A phenylalanine in a helix near the C terminus stands out on the target, large ribosomal subunit protein uL23 from Brevibacillus brevis: its nonpolar ring lies in a stretch otherwise dotted with glutamates. The binder was an antibody Fv. Nothing was measured, and every structure and effect described here came from a structure prediction model.

Target sequence: MKSLHDVLKRPVITERTTDMMAEKKYVFEVPLKANKTEIKQAVEKVFGVKVEAVNTVRVPAKPKRYGKYSGYTSEWKKAIVKLTDDSKELAFYEGV

Starting Fv: VH: EVQLVQSGAEVKKPGESLKISCKGSGYSFTIYAIGWVRQMPGKGLEWMGMIRPSNSKTYYSEKFKVQVTISADKSISTAYLQWSSLKASDTAMYYCARLNLKQLGTMDYWGQGTLVTVSS VL: DIVMTQTPLSLSVTPGQPASISCRSSQSLRLFPYTYLLHWYLQKPGQSPQLLIYEASNRFSGVPDRFSGSGSGTDFTLKISRVEAEDVGVYYCMQSYQSPRTFGQGTKVEIK

Predicted starting complex, target first:
């Protein structure tokens, strides 16, 4: 990884992931090759917080339709990042 | 169409309590958070805090944490802002706004505002 | 708290001329490679605020294309290519990068 922002591709925001924020857990899309150490370092540096744990899950490609066309979603990796209890919450997740 | 309708203007005396409301319609109320913004006369916008109606979790700006209580009743799609004891310095316009997840926590729709005047 | 500083605080513009408003943050608002958690609002006289631009450069639904946003890191700009009478009001930048959300001081735009 050349940049900490290259590790965190986007937030994963669903009804379930917004419920996880009550436990200071945040979900991000990350590169398939990203390891837990890189993800922890990226979150801590980018957001100025302390990370307690990182879990990763690979999400397989799925069939998908686009109107009259069909195809597949790309395989991707999500990271579930637990912040320490004394860390501040991330502002953009407050409104989910 | 998304709408946020706030309760009407209030004229109060110092020491009185007050609860103002913000009713959302045209969308699934529990999916979005409701934020509150203060605008003192002739001044800019100040973030006060918000509530997530699905679990009633609240977040406050430190400035307002002990001055107001934010709540919601999801059964009637309504968020509330309340004071237990108003001060003259609480005179302001108060807006509610819906927080949009896809736009990373922007306030995409706003209520019309509730003017609160506190004077002796 | 992230401090948001707008310049100018007041702007008087001849109709049809461009306007430009600067917003600076006390720290980077970059969340993702091309995503900045900086947003622009307009409060027209006697009205509630309305969203214009989200994530530094995306126009909200129904916003005319004469409004554009740009910038990165800590420096952001809202441009109005040709100011119209309906564009008068106070413009605010706001960050959602870090709790609590904070606004700039506002830039009052008037027609002269």
């Amino acid at each position: 990884m050349k940049s900490l922002h290259d590790v965190l591709k986007r937030p994963v925001i669903t009804e379930r992931t917004t419920d996880m924020m009550a436990e200071k857990k945040y979900v991000f899309e990350v590169p398939l090759k990203a390891n837990k150490t890189e993800i922890k370092q990226a979150v801590e540096k980018v957001f100025g917080v302390k990370v307690e744990a990182v879990n990763t899950v690979r999400v397989p490609a799925k069939p998908k339709r686009y109107g009259k066309y069909s195809g597949y979603t790309s395989e991707w990796k999500k990271a579930i990042v637990k912040l320490t209890d004394d860390s501040k919450e991330l502002a953009f997740y407050e409104g989910v | 169409e998304v709408q946020l309708v706030q309760s009407g203007a209030e004229v109060k005396k110092p020491g009185e309590s007050l609860k103002i409301s913000c009713k959302g319609s045209g969308y699934s109320f529990t999916i979005y958070a409701i934020g509150w913004v203060r605008q003192m006369p002739g001044k800019g916008l100040e973030w006060m805090g918000m509530i997530r109606p699905s679990n009633s979790k609240t977040y406050y700006s430190e400035k307002f944490k002990v001055q107001v209580t934010i709540s919601a009743d999801k059964s009637i799609s309504t968020a509330y802002l309340q004071w237990s004891s108003l001060k003259a310095s609480d005179t302001a316009m108060y807006y509610c706004a819906r927080l949009n997840l896809k736009q990373l926590g922007t306030m995409d729709y706003w209520g019309q505002g509730t003017l609160v005047t506190v004077s002796s | 708290d992230i401090v948001m500083t707008q310049t100018p605080l007041s702007l008087s513009v001849t109709p049809g001329q461009p306007a430009s408003i600067s917003c600076r943050s006390s720290q980077s608002l970059r969340l993702f490679p091309y995503t900045y958690l900086l947003h622009w609002y307009l409060q027209k006289p006697g009205q509630s605020p309305q969203l214009l631009i989200y994530e530094a450069s995306n126009r909200f639904s129904g916003v005319p294309d004469r409004f554009s946003g740009s910038g990165s890191g800590t420096d952001f700009t809202l441009k109005i290519s040709r100011v119209e009478a309906e564009d008068v009001g106070v413009y605010y930048c706001m960050q959602s990068y870090q709790s609590p959300r904070t606004f700039g001081q506002g830039t009052k735009v008037e027609i002269k």

Binder residues are marked HC (heavy chain) or LC (light chain) and numbered sequentially along each chain; unmarked residues belong to the target. Each design was built on the best one so far, called the reference, and compared with it.

## Design 1

LC F32Y/Q98L/R101Y changed CDR-L1 and CDR-L3 of the starting Fv, which had no reliable pose from which to read contacts. The result was less likely to bind, by the model. Its pose was also uncertain, so contacts could not explain the difference.

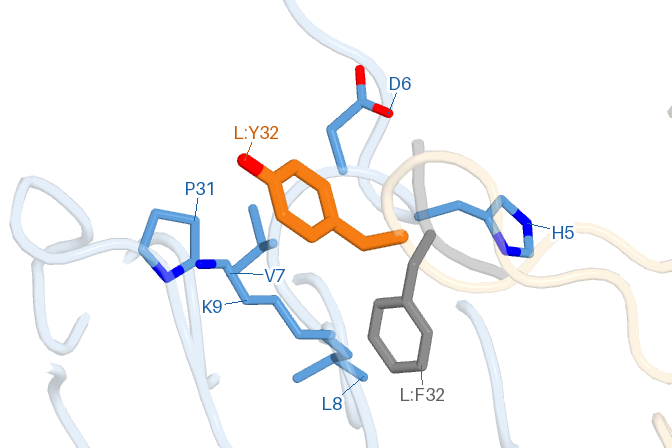
LC F32Y near target Leu8 and Lys9, with the old binder overlaid on the new pose (old side chain gray, new orange, target blue). Throughout, dashed lines are the polar contacts of just the one model drawn; the discussion ignores those that don't recur across predictions.

## Design 2

HC S54K replaced a CDR-H2 serine whose contacts were likewise unknown. Binding was predicted to be tighter, and this became the reference. The Fv now took a defined pose, with the lysine forming a salt bridge to Asp19. A long cationic side chain probably supplied an anchor that serine could not.

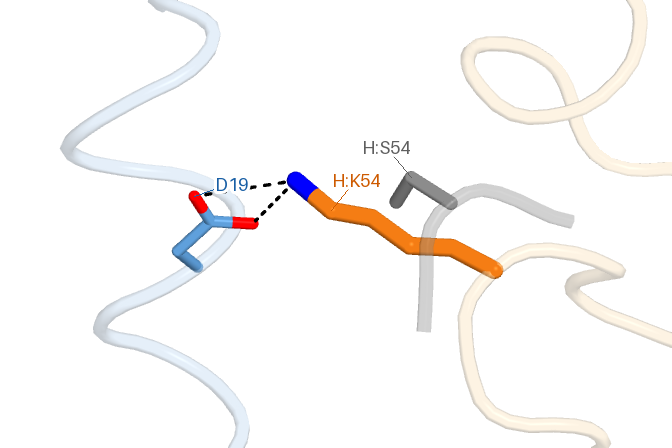
HC S54K beside target Asp19.

## Design 3

LC F32I removed a CDR-L1 ring that nestled against Leu8, Lys9, Arg10, Pro11 and Phe28. The model predicted much weaker binding and could no longer place the Fv. A smaller, branched side chain presumably filled this niche less well than a flat ring.

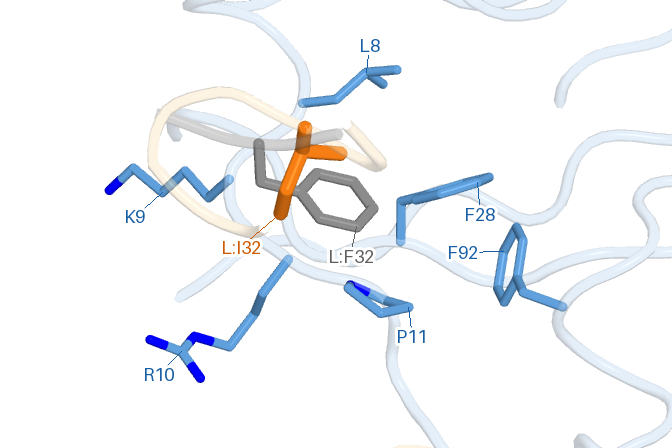
LC F32I among target Leu8, Pro11, Phe28 and Phe92.

## Design 4

LC L31F/S99R/R101I altered a CDR-L1 leucine resting on Phe47 and Phe92, a CDR-L3 serine hydrogen-bonded to Glu94, and an arginine grazing Gly95. By the model, binding became far less likely. No dependable pose remained. Crowding or the loss of the hydrogen bond could have been responsible.

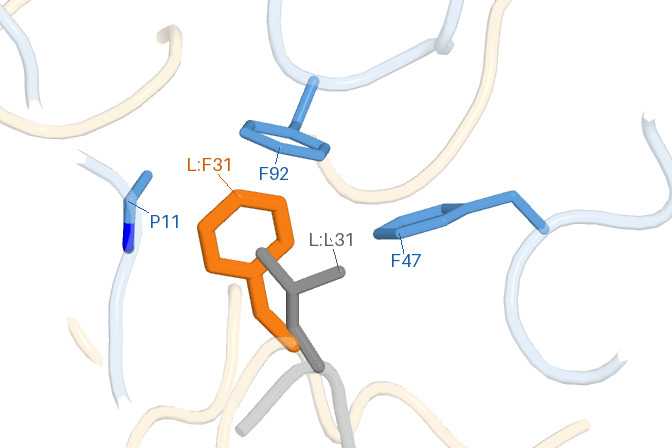
LC L31F near target Pro11, Phe47 and Phe92, overlaid on the earlier pose.

## Design 5

HC K57R, at a CDR-H2 lysine just reaching Glu89, accompanied LC L31V/F32Q, at the pair covering Phe47, Phe92, Phe28 and Leu8 through Pro11. This design was predicted to bind far more weakly. Its placement was unresolved, plausibly because shortening one side chain and making its neighbor polar removed hydrophobic contact.

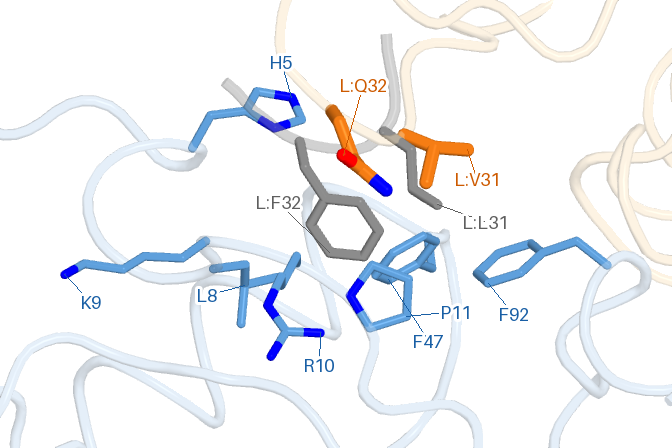
LC L31V/F32Q with target Leu8, Pro11, Phe47 and Phe92.

## Design 6

HC K57N and LC F32W/P33N changed the same lysine and ring, plus a CDR-L1 proline lying against His5. The modelled chance of binding fell sharply, and the pose became uncertain. Tryptophan may have been too large, or the loop too flexible without proline.

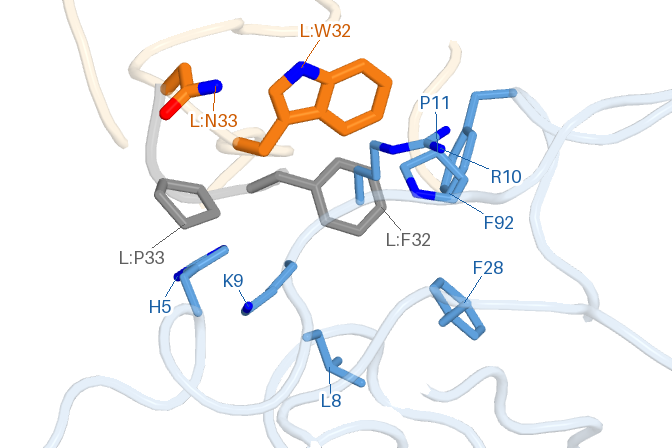
LC F32W/P33N near target His5, Pro11 and Phe28.

## Design 7

HC R52I/L104I came with LC S96D. The CDR-H2 arginine had hydrogen-bonded to the Val96 backbone, the CDR-H3 leucine had covered Pro11 and Ile13, and the CDR-L3 serine had brushed Phe92. Predicted binding was much weaker, with no settled pose. Losing a hydrogen bond and putting a charge beside a nonpolar ring were both possible causes.

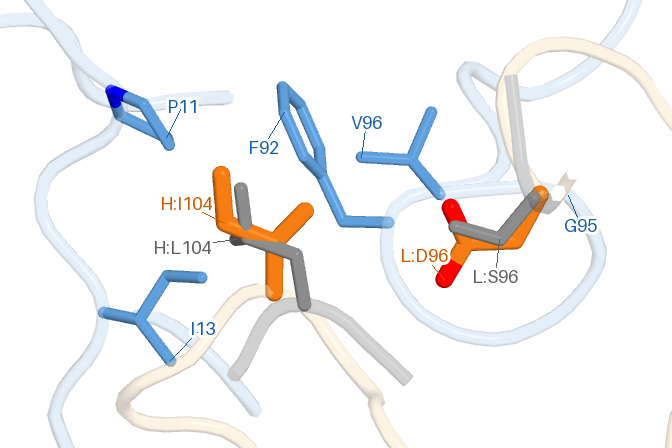
HC L104I and LC S96D with target Pro11, Ile13 and Phe92.

## Design 8

HC Y59V and LC F32H/S99L replaced the CDR-L1 ring beside Pro11 and two partners of Glu94, a CDR-H2 tyrosine and the CDR-L3 serine. The model found this design far less likely to bind and gave it no clear position. Two parts of the interface changed together, so neither could be singled out.

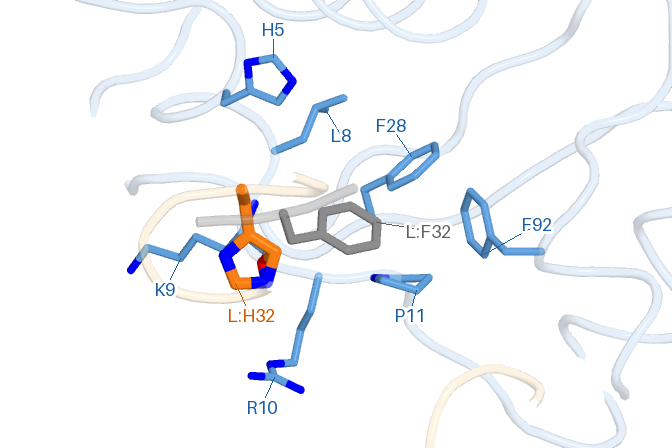
LC F32H among target Leu8, Pro11 and Phe28.

## Design 9

HC I31R put arginine where a CDR-H1 isoleucine leaned on Glu15. Predicted binding was essentially unchanged, and the mutation was not kept. Arginine preserved the contact and added a salt bridge to Glu15, whose benefit may have been offset by the cost of desolvating and ordering the charged side chains.

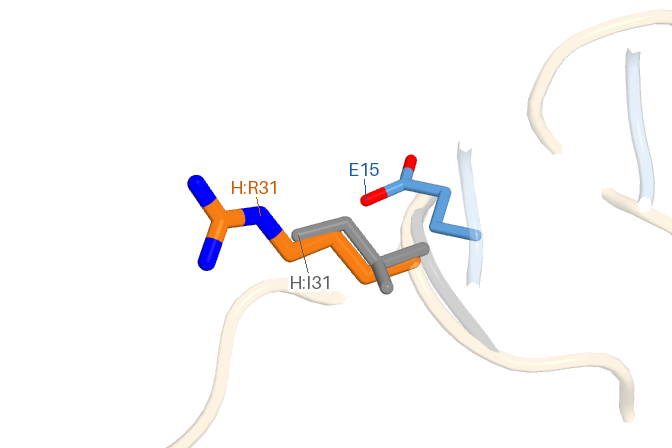
HC I31R beside target Glu15, with the old binder overlaid on the new pose.

## Design 10

LC L31D changed only the leucine against Phe47 and Phe92. Much weaker binding was predicted, and the defined pose disappeared. A carboxylate would likely shed water against these rings without gaining a polar partner.

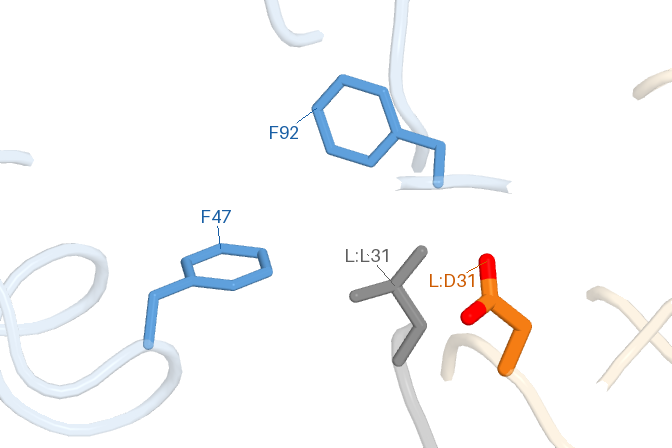
LC L31D facing target Phe47 and Phe92.

## Design 11

LC F32Y, this time alone, added a hydroxyl to the ring contacting Phe28 and Leu8 through Pro11. Binding became far less likely, by the model, and the Fv had no reliable placement. Together with the isoleucine result, this suggested a snug, nonpolar niche shaped for phenylalanine.

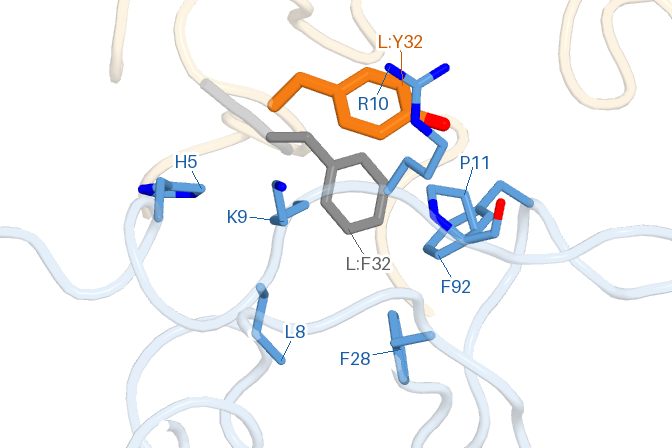
LC F32Y among target Leu8, Pro11, Phe28 and Phe92.

## Design 12

HC L104M and LC P33K/Y97V replaced the leucine over Pro11 and Ile13, the proline against His5, and a CDR-L3 tyrosine skimming Ala91 and Phe92. The design was predicted to bind more tightly, and all three mutations entered the reference.

HC Met104 lay against Pro11 and Phe92, while LC Val97 stayed peripheral. LC Lys33 contacted Asp6 and Lys9 and made backbone-to-backbone hydrogen bonds with His5 and Leu8. Nearby, LC Arg30 gained a salt bridge to Asp6, and LC Phe32 reached Phe92. Replacing proline frees a backbone NH, which may have helped the loop pair with the target, although no design isolated that mutation.

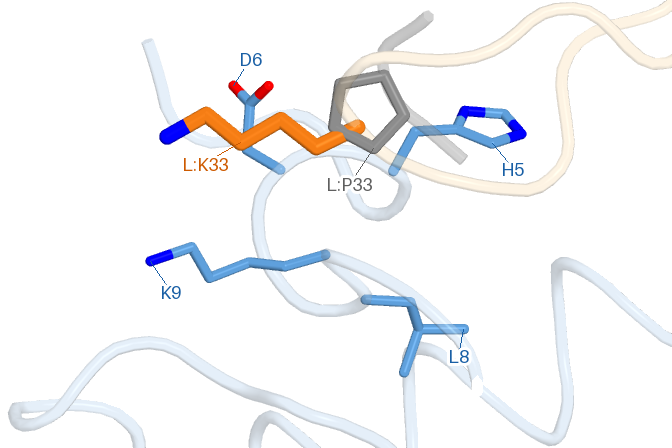
LC P33K alongside target His5, Asp6, Leu8 and Lys9.

## Design 13

HC L99H/K102F and LC L31Y introduced rings at a CDR-H3 leucine grazing Gly95, a lysine against Ile13, and the leucine on Phe47 and Phe92. Computed binding weakened greatly, leaving no trustworthy pose. Added bulk at any of these positions might have crowded the interface.

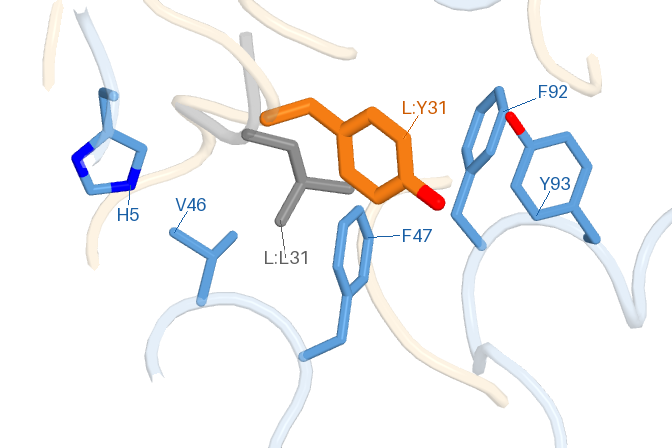
LC L31Y near target Val46, Phe47 and Phe92, overlaid on the earlier pose.

## Design 14

LC R30L removed the CDR-L1 arginine that touched His5 and paired with Asp6. The model rated binding much less likely and could not position the Fv. Leucine cannot form that salt bridge, so this acidic edge probably suited a long, positively charged side chain.

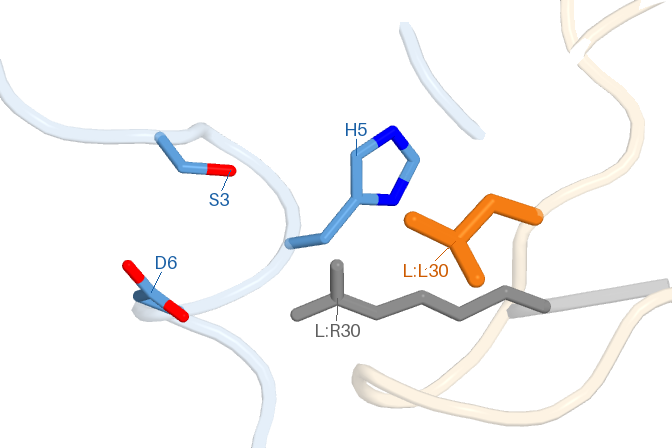
LC R30L near target Ser3, His5 and Asp6.

## Design 15

HC L101Y enlarged a CDR-H3 residue contacting Ile13, Phe92 and Val96. Tighter binding was predicted, making this the reference. Tyrosine gave up Phe92 but spanned Ile13, Thr14, Glu15, Thr18 and Val96; a ring with a polar tip plausibly suited this mixed surface. HC Ile31 also regained contact with Glu15, and LC Tyr34 formed a backbone-to-backbone hydrogen bond with Lys9.

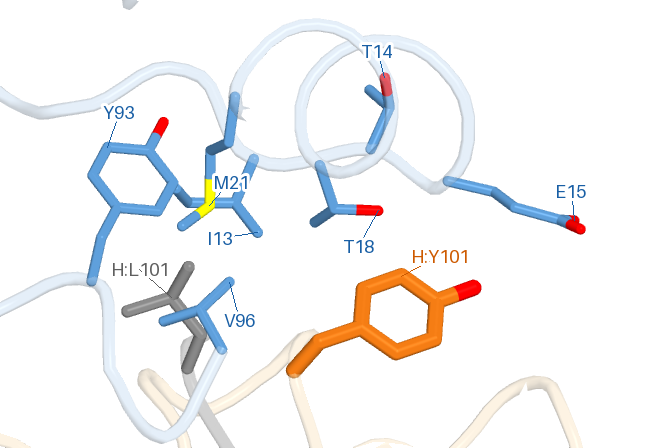
HC L101Y with target Ile13, Thr14, Glu15, Thr18 and Val96.

## Design 16

HC A33S and LC T35I/Q98K changed a CDR-H1 alanine with no consistent contact, a CDR-L1 threonine lightly touching Lys9 through Pro11, and a CDR-L3 glutamine brushing Ala91. By the model, this design was more likely to bind, and it became the reference. LC Ile35 now rested on Pro11, while HC Ser33 and LC Lys98 only grazed Val96 and Ala91, respectively. Better nonpolar coverage of Pro11 was one possible explanation, but the mutations were never separated.

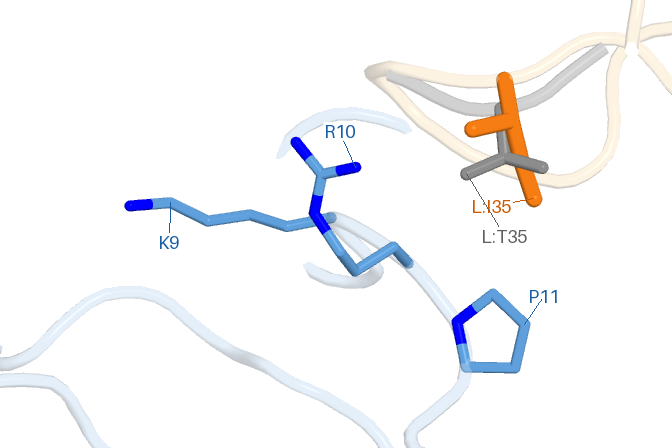
LC T35I beside target Lys9, Arg10 and Pro11.

## Design 17

HC M50H replaced a CDR-H2 methionine lying against Glu94 and Gly95. The predicted likelihood of binding stayed about level, so the reference stood. Histidine kept both contacts and hydrogen-bonded to the Glu94 backbone, but LC Ser99 lost its bond to Glu94, apparently an even trade.

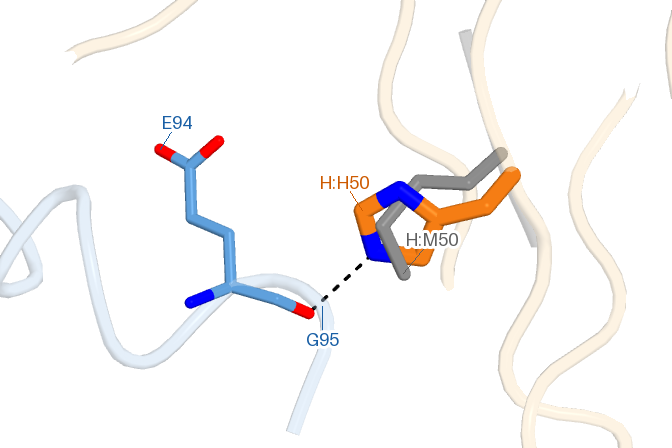
HC M50H beside target Glu94 and Gly95.

## Design 18

HC Y101L restored leucine where tyrosine spanned Ile13, Thr14, Glu15, Thr18 and Val96. The reversion was predicted to bind far more weakly. Leucine no longer reached Glu15 or Thr18, and a new contact between LC Ile35 and Arg10 did not compensate. This supported the inference that tyrosine's longer reach mattered.

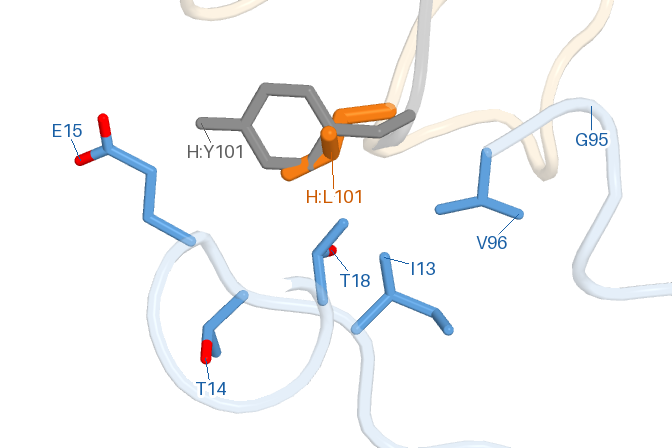
HC Y101L with target Ile13, Glu15, Thr18 and Val96.

## The final design

Design 16 was the best overall and was far more likely to bind than the starting Fv, by the model. It carried HC A33S/S54K/L101Y/L104M and LC P33K/T35I/Y97V/Q98K.

Final Fv: VH: EVQLVQSGAEVKKPGESLKISCKGSGYSFTIYSIGWVRQMPGKGLEWMGMIRPKNSKTYYSEKFKVQVTISADKSISTAYLQWSSLKASDTAMYYCARLNYKQMGTMDYWGQGTLVTVSS VL: DIVMTQTPLSLSVTPGQPASISCRSSQSLRLFKYIYLLHWYLQKPGQSPQLLIYEASNRFSGVPDRFSGSGSGTDFTLKISRVEAEDVGVYYCMQSVKSPRTFGQGTKVEIK

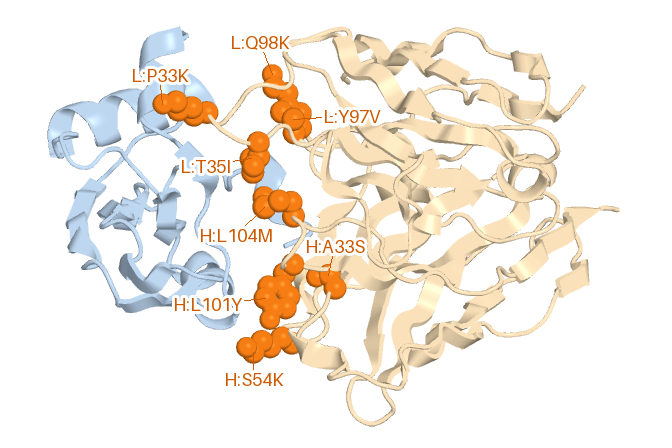
The final complex, with the target pale blue, the binder pale orange and side chains that differ from the start as orange spheres.

## What the target wants

The predictions favored closely fitted nonpolar side chains over Pro11, Phe28, Phe47 and Phe92. Leucine at LC 31 and phenylalanine at LC 32 were central, joined by LC Ile35, LC Leu37 and HC Met104. Beside them, LC Lys33 and LC Tyr34 paired with the target backbone between His5 and Lys9, suggesting a need for a free backbone NH at LC 33.

Around this core, the model preferred tyrosine at HC 101 to reach Glu15 and Thr18, lysine at HC 54 opposite Asp19, and arginine at LC 30 beside His5, although its salt bridge to Asp6 was absent from the final complex. HC Arg52, HC Lys57, HC Tyr59 and LC Ser99 made polar contacts with Glu89, Glu94 or Val96, but none was mutated alone.

Extra polar bonds at HC 31 and HC 50 brought no predicted gain. The changes to avoid, by the model, were aspartate at LC 31, leucine at LC 30 or HC 101, and any tested replacement of LC Phe32, even tyrosine.